The target was a BZIP domain-containing protein from Caenorhabditis.

Target sequence: MIPLPDLSLKSCKTVEEQERRRQEYERQKEEKRIRYEAAKLRMKIARRRRAQERARRRKMRKTQHELIMIKARDTMLQCQRTARVCIEVEVVKQIRKAERRRQKMEMELMEQELLKALGLSENSNEKTIEKLPPEMKD

Starting minibinder: MREMIRTAKAFIRLASRAIRNSDDGEDRRRLKRGLRQMKRPHRELKRLNRELNRVLGLPDSDDD

Here is the predicted structure of the unmutated complex.
């Protein structure tokens, strides 16, 4: 039961101290590994959250863009309906103008025929026939 | 969008020309009513274009 002085006092403490330091080193190494893996996971989660936020903003912008274009289309259709009224008024005006021109030409033709008939009726002689030479003028 | 705005402006010019060339008071009044009714949608298209530029992150452009 007598401990060897060199082994029991100094050697045992030295061996215990070396083992304690080794265990502490391994514990610190494991702790560093755990912190590294935790930081890596946090970065992965943060990247996923940022990607989800970008995707949500992109979807919102796309939805807003589609809504604005639908409103613009409906607004343009209202403008087109109104523009058709303006075009119809102008078309009717052109038709009336063409009809007045046609009636004027018909009146002028009828007046020419009346004057011709009166000239033939007033003059028994056919001056037009005598005054119209054959196709000698070219 | 800009094509729609340009087209609406062209319709307004067409109506203005027809008003100047009108020789019938009833036609002129009808055309003026139509012109007023086209100006409102034209302004709305310009407003929608500004909103679209804001959504897309583009700078506001003049809307002449």
């Amino acid at each position: 039961m007598i401990p060897l002085p060199d082994l029991s006092l100094k050697s045992c403490k030295t061996v215990e101290e070396q083992e304690r330091r080794r265990q502490e080193y391994e514990r610190q190494k494991e702790e560093k590994r755990i912190r590294y893996e935790a930081a890596k996971l946090r970065m992965k989660i943060a990247r996923r959250r940022r990607a989800q936020e970008r995707a949500r903003r992109r979807k919102m912008r796309k939805t807003q863009h589609e809504l604005i274009m639908i409103k613009a289309r409906d607004t343009m259709l209202q403008c087109q309906r109104t523009a058709r009224v303006c075009i119809e008024v102008e078309v009717v005006k052109q038709i009336r103008k063409a009809e007045r021109r046609r009636q004027k030409m018909e009146m002028e033709l009828m007046e020419q025929e009346l004057l011709k008939a009166l000239g033939l009726s007033e003059n028994s002689n056919e001056k037009t026939i005598e005054k119209l030479p054959p196709e000698m003028k070219d | 969008m800009r094509e729609m705005i340009r087209t609406a402006k062209a319709f307004i010019r067409l109506a203005s020309r027809a008003i100047r060339n009108s020789d019938d008071g009833e036609d002129r009044r009808r055309l003026k009513r139509g012109l007023r009714q086209m100006k409102r949608p034209h302004r709305e298209l310009k407003r929608l274009n500004r909103e679209l530029n804001r959504v897309l992150g583009l700078p506001d452009s003049d809307d002449d």

Every structure and binding effect you will meet here was computed, not measured.

## Mutant 1: T7I

Let's begin with T7I, in the binder's first helix, where Thr7 rested against the target's Met76. The model's verdict was impaired binding, so the starting design remained our template. The mutant could not be placed reliably on the target, leaving no contacts to explain why.

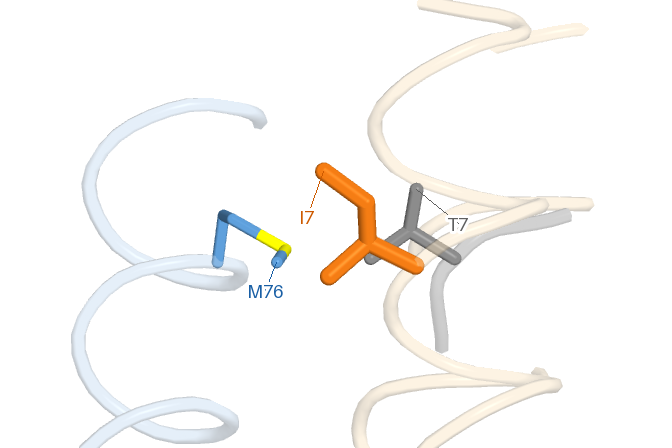
T7I beside target Met76, with the old side chain gray, the new one orange and the target's residues blue. These views use one predicted model apiece and draw its polar contacts as dashes; the text goes by what most predictions agree on, which may be fewer bonds.

## Mutant 2: A8I+M38K+L52M

Binder Ala8 grazed target Met76 and Cys79. On the second helix, Met38 lay against target Cys79, Thr82 and Ala83, and Leu52 against His65 and Ile68. The A8I+M38K+L52M variant was predicted to bind worse and was dropped. It found no convincing placement. Burying a lysine may have been costly, but we cannot separate the three mutations.

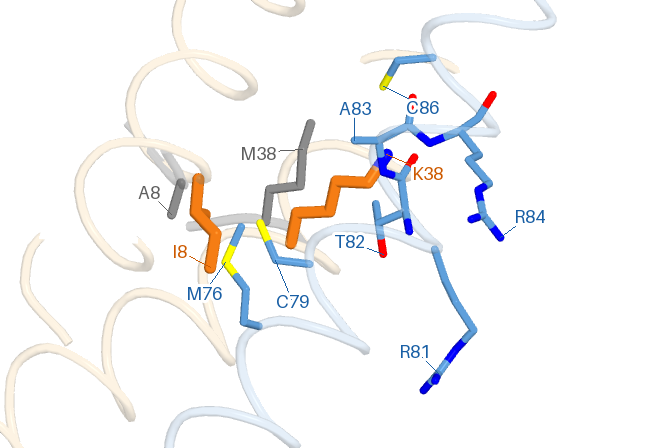
M38K and A8I, laid onto the earlier design's pose, near target Met76, Cys79, Thr82 and Ala83.

## Mutant 3: D24E

Asp24, in a binder loop, only brushed target Arg96. The D24E mutation left predicted affinity about the same, and the template stood. Glutamate made no lasting contact, suggesting that this position contributed little.

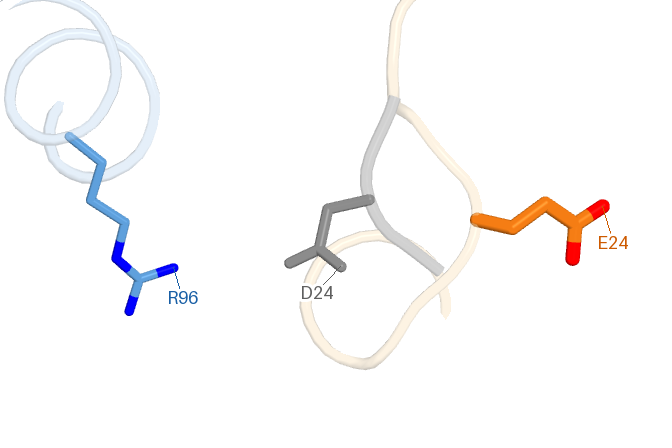
D24E near target Arg96.

## Mutant 4: M38L

Now back to binder Met38, which met target Cys79, Thr82 and Ala83. With M38L, the design ended up binding better in the prediction and became the template. Leucine kept Cys79 and Thr82, while binder Pro41 gained contact with Cys79. A less flexible hydrophobic side chain probably let the helices settle together more snugly.

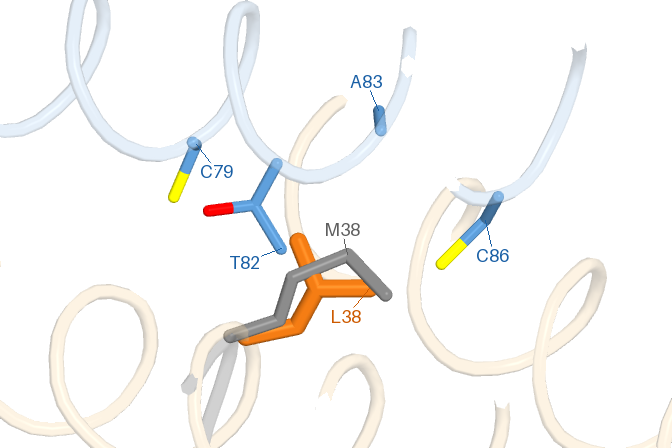
M38L with target Cys79, Thr82, Ala83 and Cys86.

## Mutant 5: A8G+L31V+L45I

Binder Ala8 skimmed target Met76 and Cys79, Leu31 touched target Cys86 and Val89, and Leu45 touched target Ala72 and Thr75. A8G+L31V+L45I was worth a look, because it severely impaired modelled binding. It gave no dependable complex and was discarded. Glycine and beta-branched residues favor helices less than the residues they replaced, so the fold may have suffered.

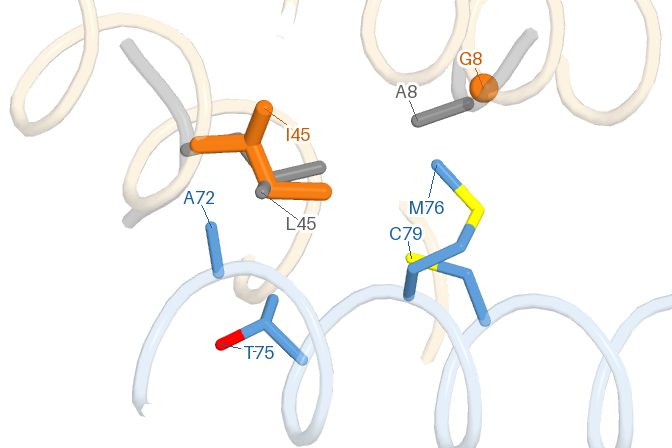
L45I and A8G with target Ala72, Thr75, Met76 and Cys79.

## Mutant 6: E51F+L52Y+V55E

Late in the binder's second helix, Glu51 leaned on target Ile68, Leu52 on His65 and Ile68, and Val55 on Arg61 and Gln64. Swapped into the template, E51F+L52Y+V55E sharply weakened predicted binding and was not kept. Its position on the target was uncertain. The rings may have crowded this patch, or glutamate may have spoiled the valine's nonpolar contact.

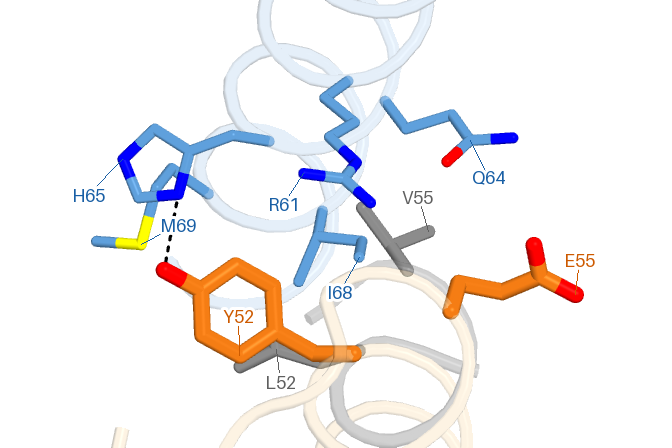
L52Y and V55E with target Arg61, Gln64, His65 and Ile68.

## Mutant 7: A15V

Ala15, on the binder's first helix, scarcely reached target Cys86. For A15V, the model reported improved binding, and the mutation joined M38L in the template. Valine now sat against Cys86, its extra methyl groups presumably filling a small gap.

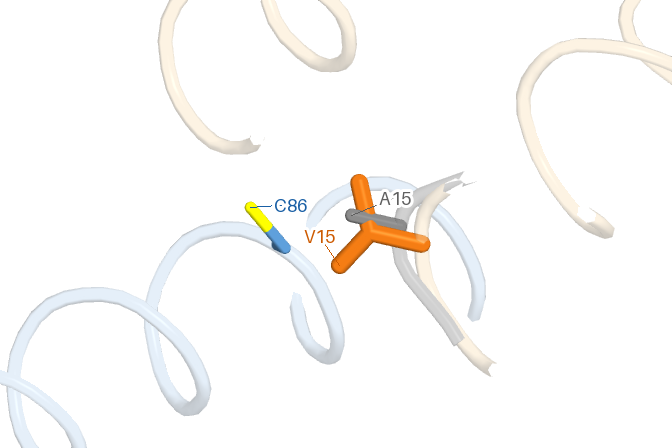
A15V beside target Cys86.

## Mutant 8: E44R

Glu44, on the binder's second helix, lay alongside target Thr75. The E44R variant was expected to bind about as well, so glutamate stayed. Arginine touched the same threonine, which suggests that the sign of the charge mattered little beside this neutral partner.

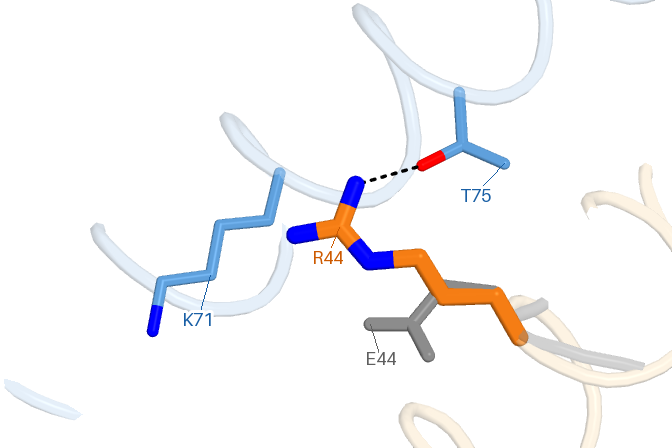
E44R with target Lys71 and Thr75.

## Mutant 9: L56N

Farther along that helix, binder Leu56 contacted target His65. The L56N mutation largely spared computed affinity, but was not adopted. Asparagine hardly reached the histidine, so this peripheral contact was probably dispensable.

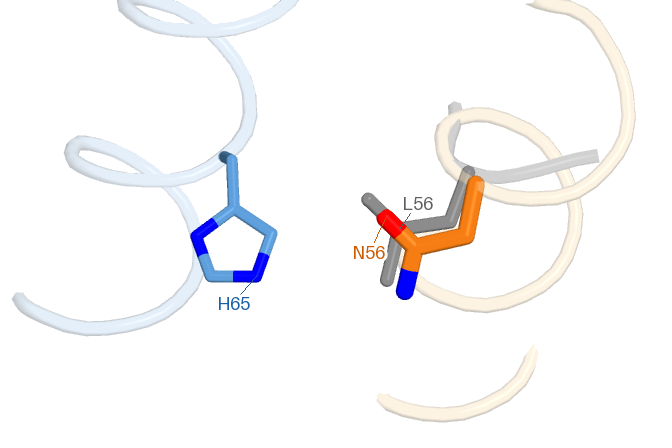
L56N beside target His65.

## Mutant 10: L38R

Remember that binder Leu38 nestled against target Cys79 and Thr82. With L38R, the binder ended up far worse in predicted binding, and leucine stayed. No trustworthy arrangement emerged. The likely trouble was a long, charged side chain in a mostly nonpolar site, which would also fit the earlier mutant carrying lysine here.

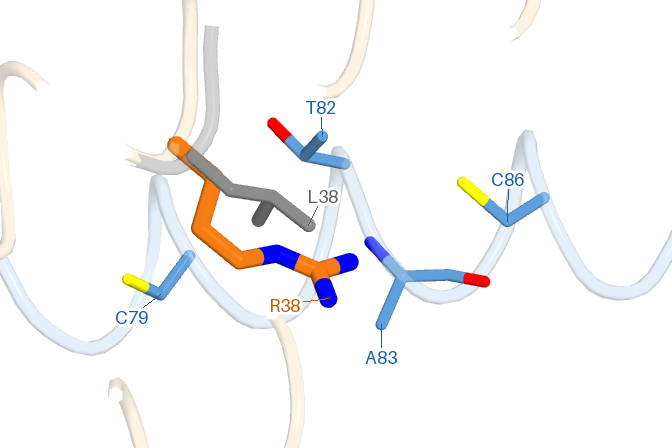
L38R with target Cys79, Thr82, Ala83 and Cys86.

## Mutant 11: K39Q

Next door, binder Lys39 had no regular partner on the target. K39Q deserved a look, because it hardly moved predicted binding, and the template was unchanged. Glutamine found no partner either. One step along a helix turns a side chain about a hundred degrees, apparently enough here to leave the interface.

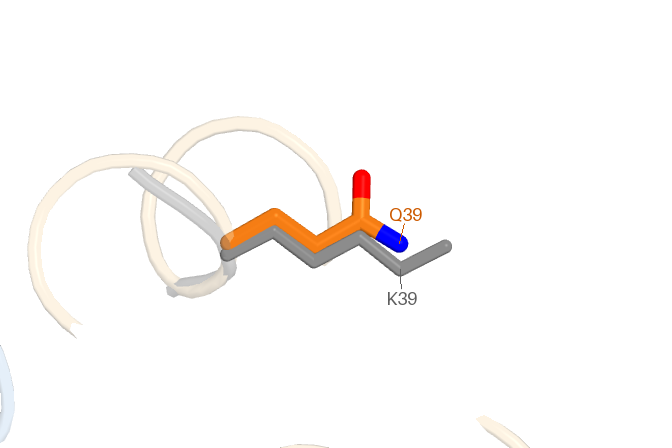
K39Q, with no target residue near enough to draw.

## Mutant 12: V15Y

Binder Val15 rested on target Cys86. Introduced into the template, V15Y did not appreciably alter modelled binding, so valine was retained. Tyrosine touched target Thr82 and Cys86 and hydrogen-bonded to their backbone, while binder Leu14 also reached Cys86. Why no gain? Perhaps the cost of fitting the ring and stripping water from its hydroxyl offset the new contacts.

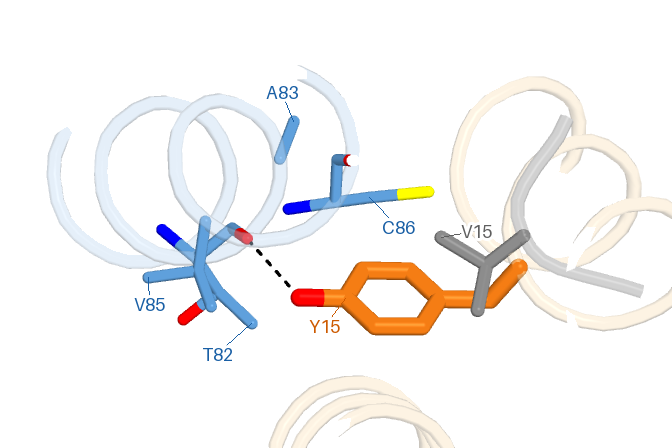
V15Y with target Thr82, Ala83, Val85 and Cys86.

## Mutant 13: M1S+T7Y+A18S

At the binder's tip, Met1 touched target Ala72, while in the first helix Thr7 met target Met76 and Ala18 met target Glu90. The computed result for M1S+T7Y+A18S was greatly impaired binding, and the mutant was set aside without a credible bound structure. The serines may have sacrificed nonpolar contact, or tyrosine may have been too bulky.

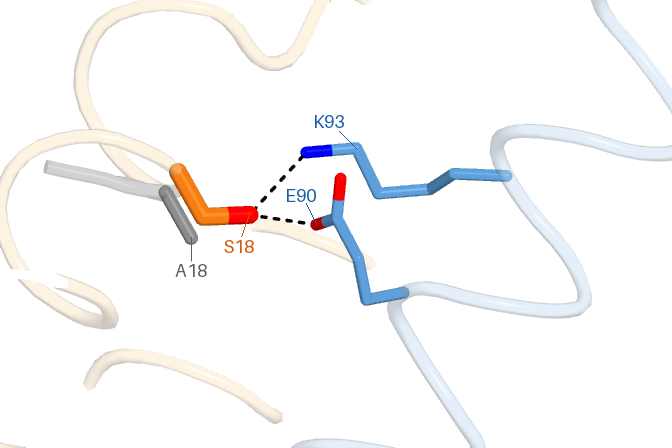
A18S with target Glu90 and Lys93.

## Mutant 14: R30K+G34A+S61T

In the binder's second helix, Arg30 lay on target Val89 and Gly34 just skirted Thr82 and Cys86. Binder Ser61, in the tail, had no consistent contact. The R30K+G34A+S61T variant bound about as well in the model and was not carried forward. Ala34 gained target Val85, but Lys30 only grazed Val85 and Val89, and binder Asn21 lost its backbone hydrogen bond to target Lys93. Gains and losses may have cancelled.

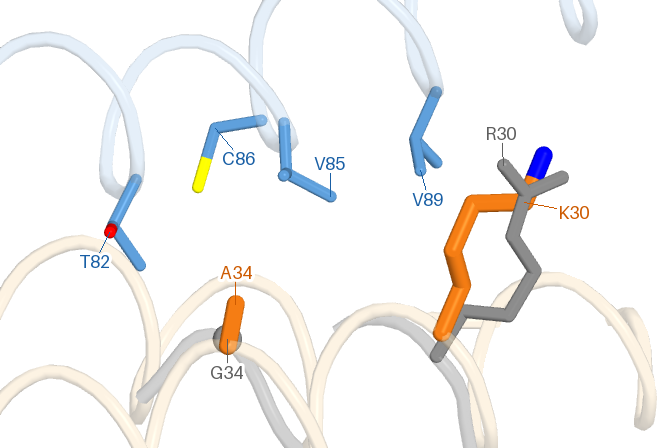
R30K and G34A with target Thr82, Val85, Cys86 and Val89.

## Mutant 15: F11I

From the binder's first helix, Phe11 spanned target Met76, Cys79, Gln80 and Ala83. The F11I mutation compromised predicted affinity, so phenylalanine stayed. Isoleucine held Cys79 and Ala83 but lost Met76 and Gln80. It seems the broad ring was needed to bridge these turns of the target helix.

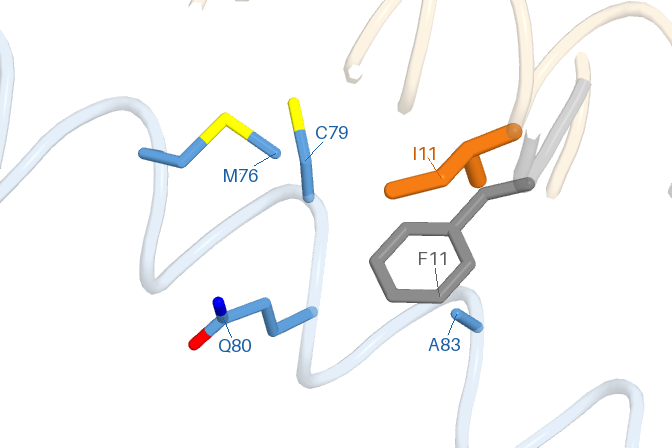
F11I with target Met76, Cys79, Gln80 and Ala83.

## Mutant 16: M4W+S22E+V55M

Binder Met4, in the first helix, touched target Ala72 and Met76. Ser22, in the loop, brushed target Lys93, and Val55 met target Arg61 and Gln64. As for M4W+S22E+V55M, the binder ended up with weaker predicted binding, and the template stood.

Tryptophan added target Met69 and Arg73, Met55 lay on target Gln64 and His65, and binder Leu38 reached target Ala83. Glu22, however, touched Lys93 while sitting near the target's like-charged Glu90. Binder Asp27 left target Val89 and moved its salt bridge from Arg96 to Lys93, and binder Asn21 lost its hydrogen bond. Repulsion and rearrangement may have outweighed the added packing, though no mutation was tested alone.

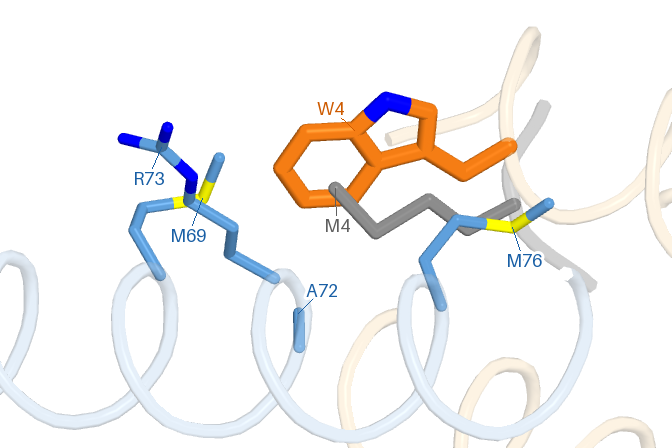
M4W with target Met69, Ala72, Arg73 and Met76.

## Mutant 17: L31W

Binder Leu31 sat against target Cys86 and Val89. L31W merited a look, because it impaired computed binding, and leucine was kept. Tryptophan held Cys86 but traded Val89 for Glu90. On the binder, Val15 lost Cys86, Asn21 lost its hydrogen bond, and Asp27 lost Val89. Asp27 gained a salt bridge to target Lys93 but approached Glu90, while binder Arg30 approached Lys93, both like-charge pairings. The large ring probably pushed this region out of register.

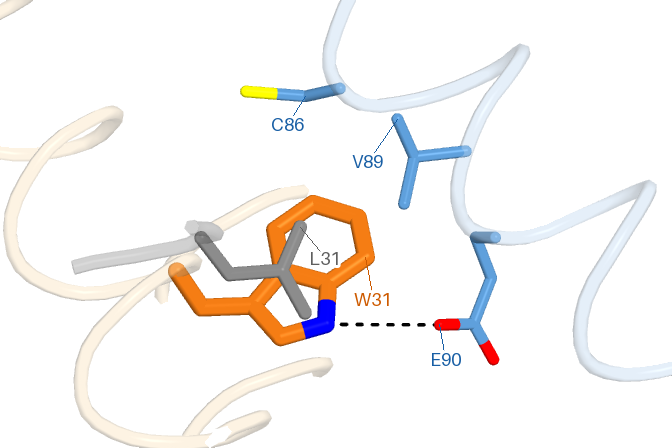
L31W with target Cys86, Val89 and Glu90.

## Mutant 18: T7I+A18F+P41F

Binder Thr7 touched target Met76, Ala18 touched target Glu90, and Pro41, within the second helix, touched target Cys79. Swapped into the template, T7I+A18F+P41F boosted predicted binding, and all three were kept. Ile7 stayed on Met76, Phe18 added target Ile87, and Phe41 added target Thr75 and Gln78. The rings plausibly extended the packing, and removing proline may have steadied the helix. Recall that T7I alone had fared worse in the starting design, so we cannot assume each mutation helped.

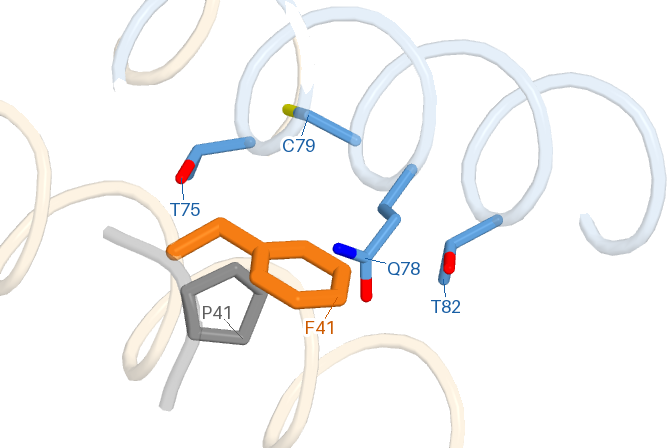
P41F with target Thr75, Gln78, Cys79 and Thr82.

## What the predictions favored

The best design was M38L+A15V+T7I+A18F+P41F. It was predicted to bind far better than the start, with moderate confidence in its interface.

Final sequence: MREMIRIAKAFIRLVSRFIRNSDDGEDRRRLKRGLRQLKRFHRELKRLNRELNRVLGLPDSDDD

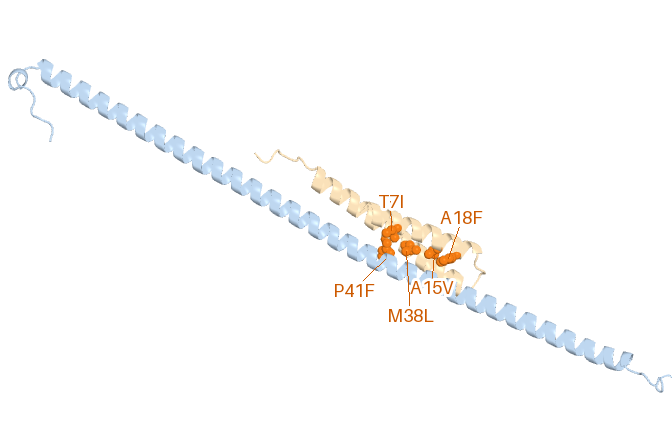
The final complex, with the target pale blue, the binder pale orange and side chains that differ from the start as orange spheres.

So what should you take away? The predictions favored hydrophobic side chains from both binder helices along the target's helical stretch from Thr75 to Glu90. On the binder, that meant an aromatic ring at 11, leucines at 31 and 38, and more bulk than alanine at 15, where valine sufficed. Phenylalanines at 18 and 41 were favored as a package with isoleucine at 7. Binder Leu45, Leu48, Leu52 and Val55 continued the contact strip, though none was tested alone, while positions 24, 39, 44 and 56 tolerated the substitutions tried.

The predictions argued against positive charge at binder position 38, tryptophan at 31 and isoleucine at 11. More tentatively, they also discouraged helix-weakening substitutions and acidic side chains near the target's Glu90.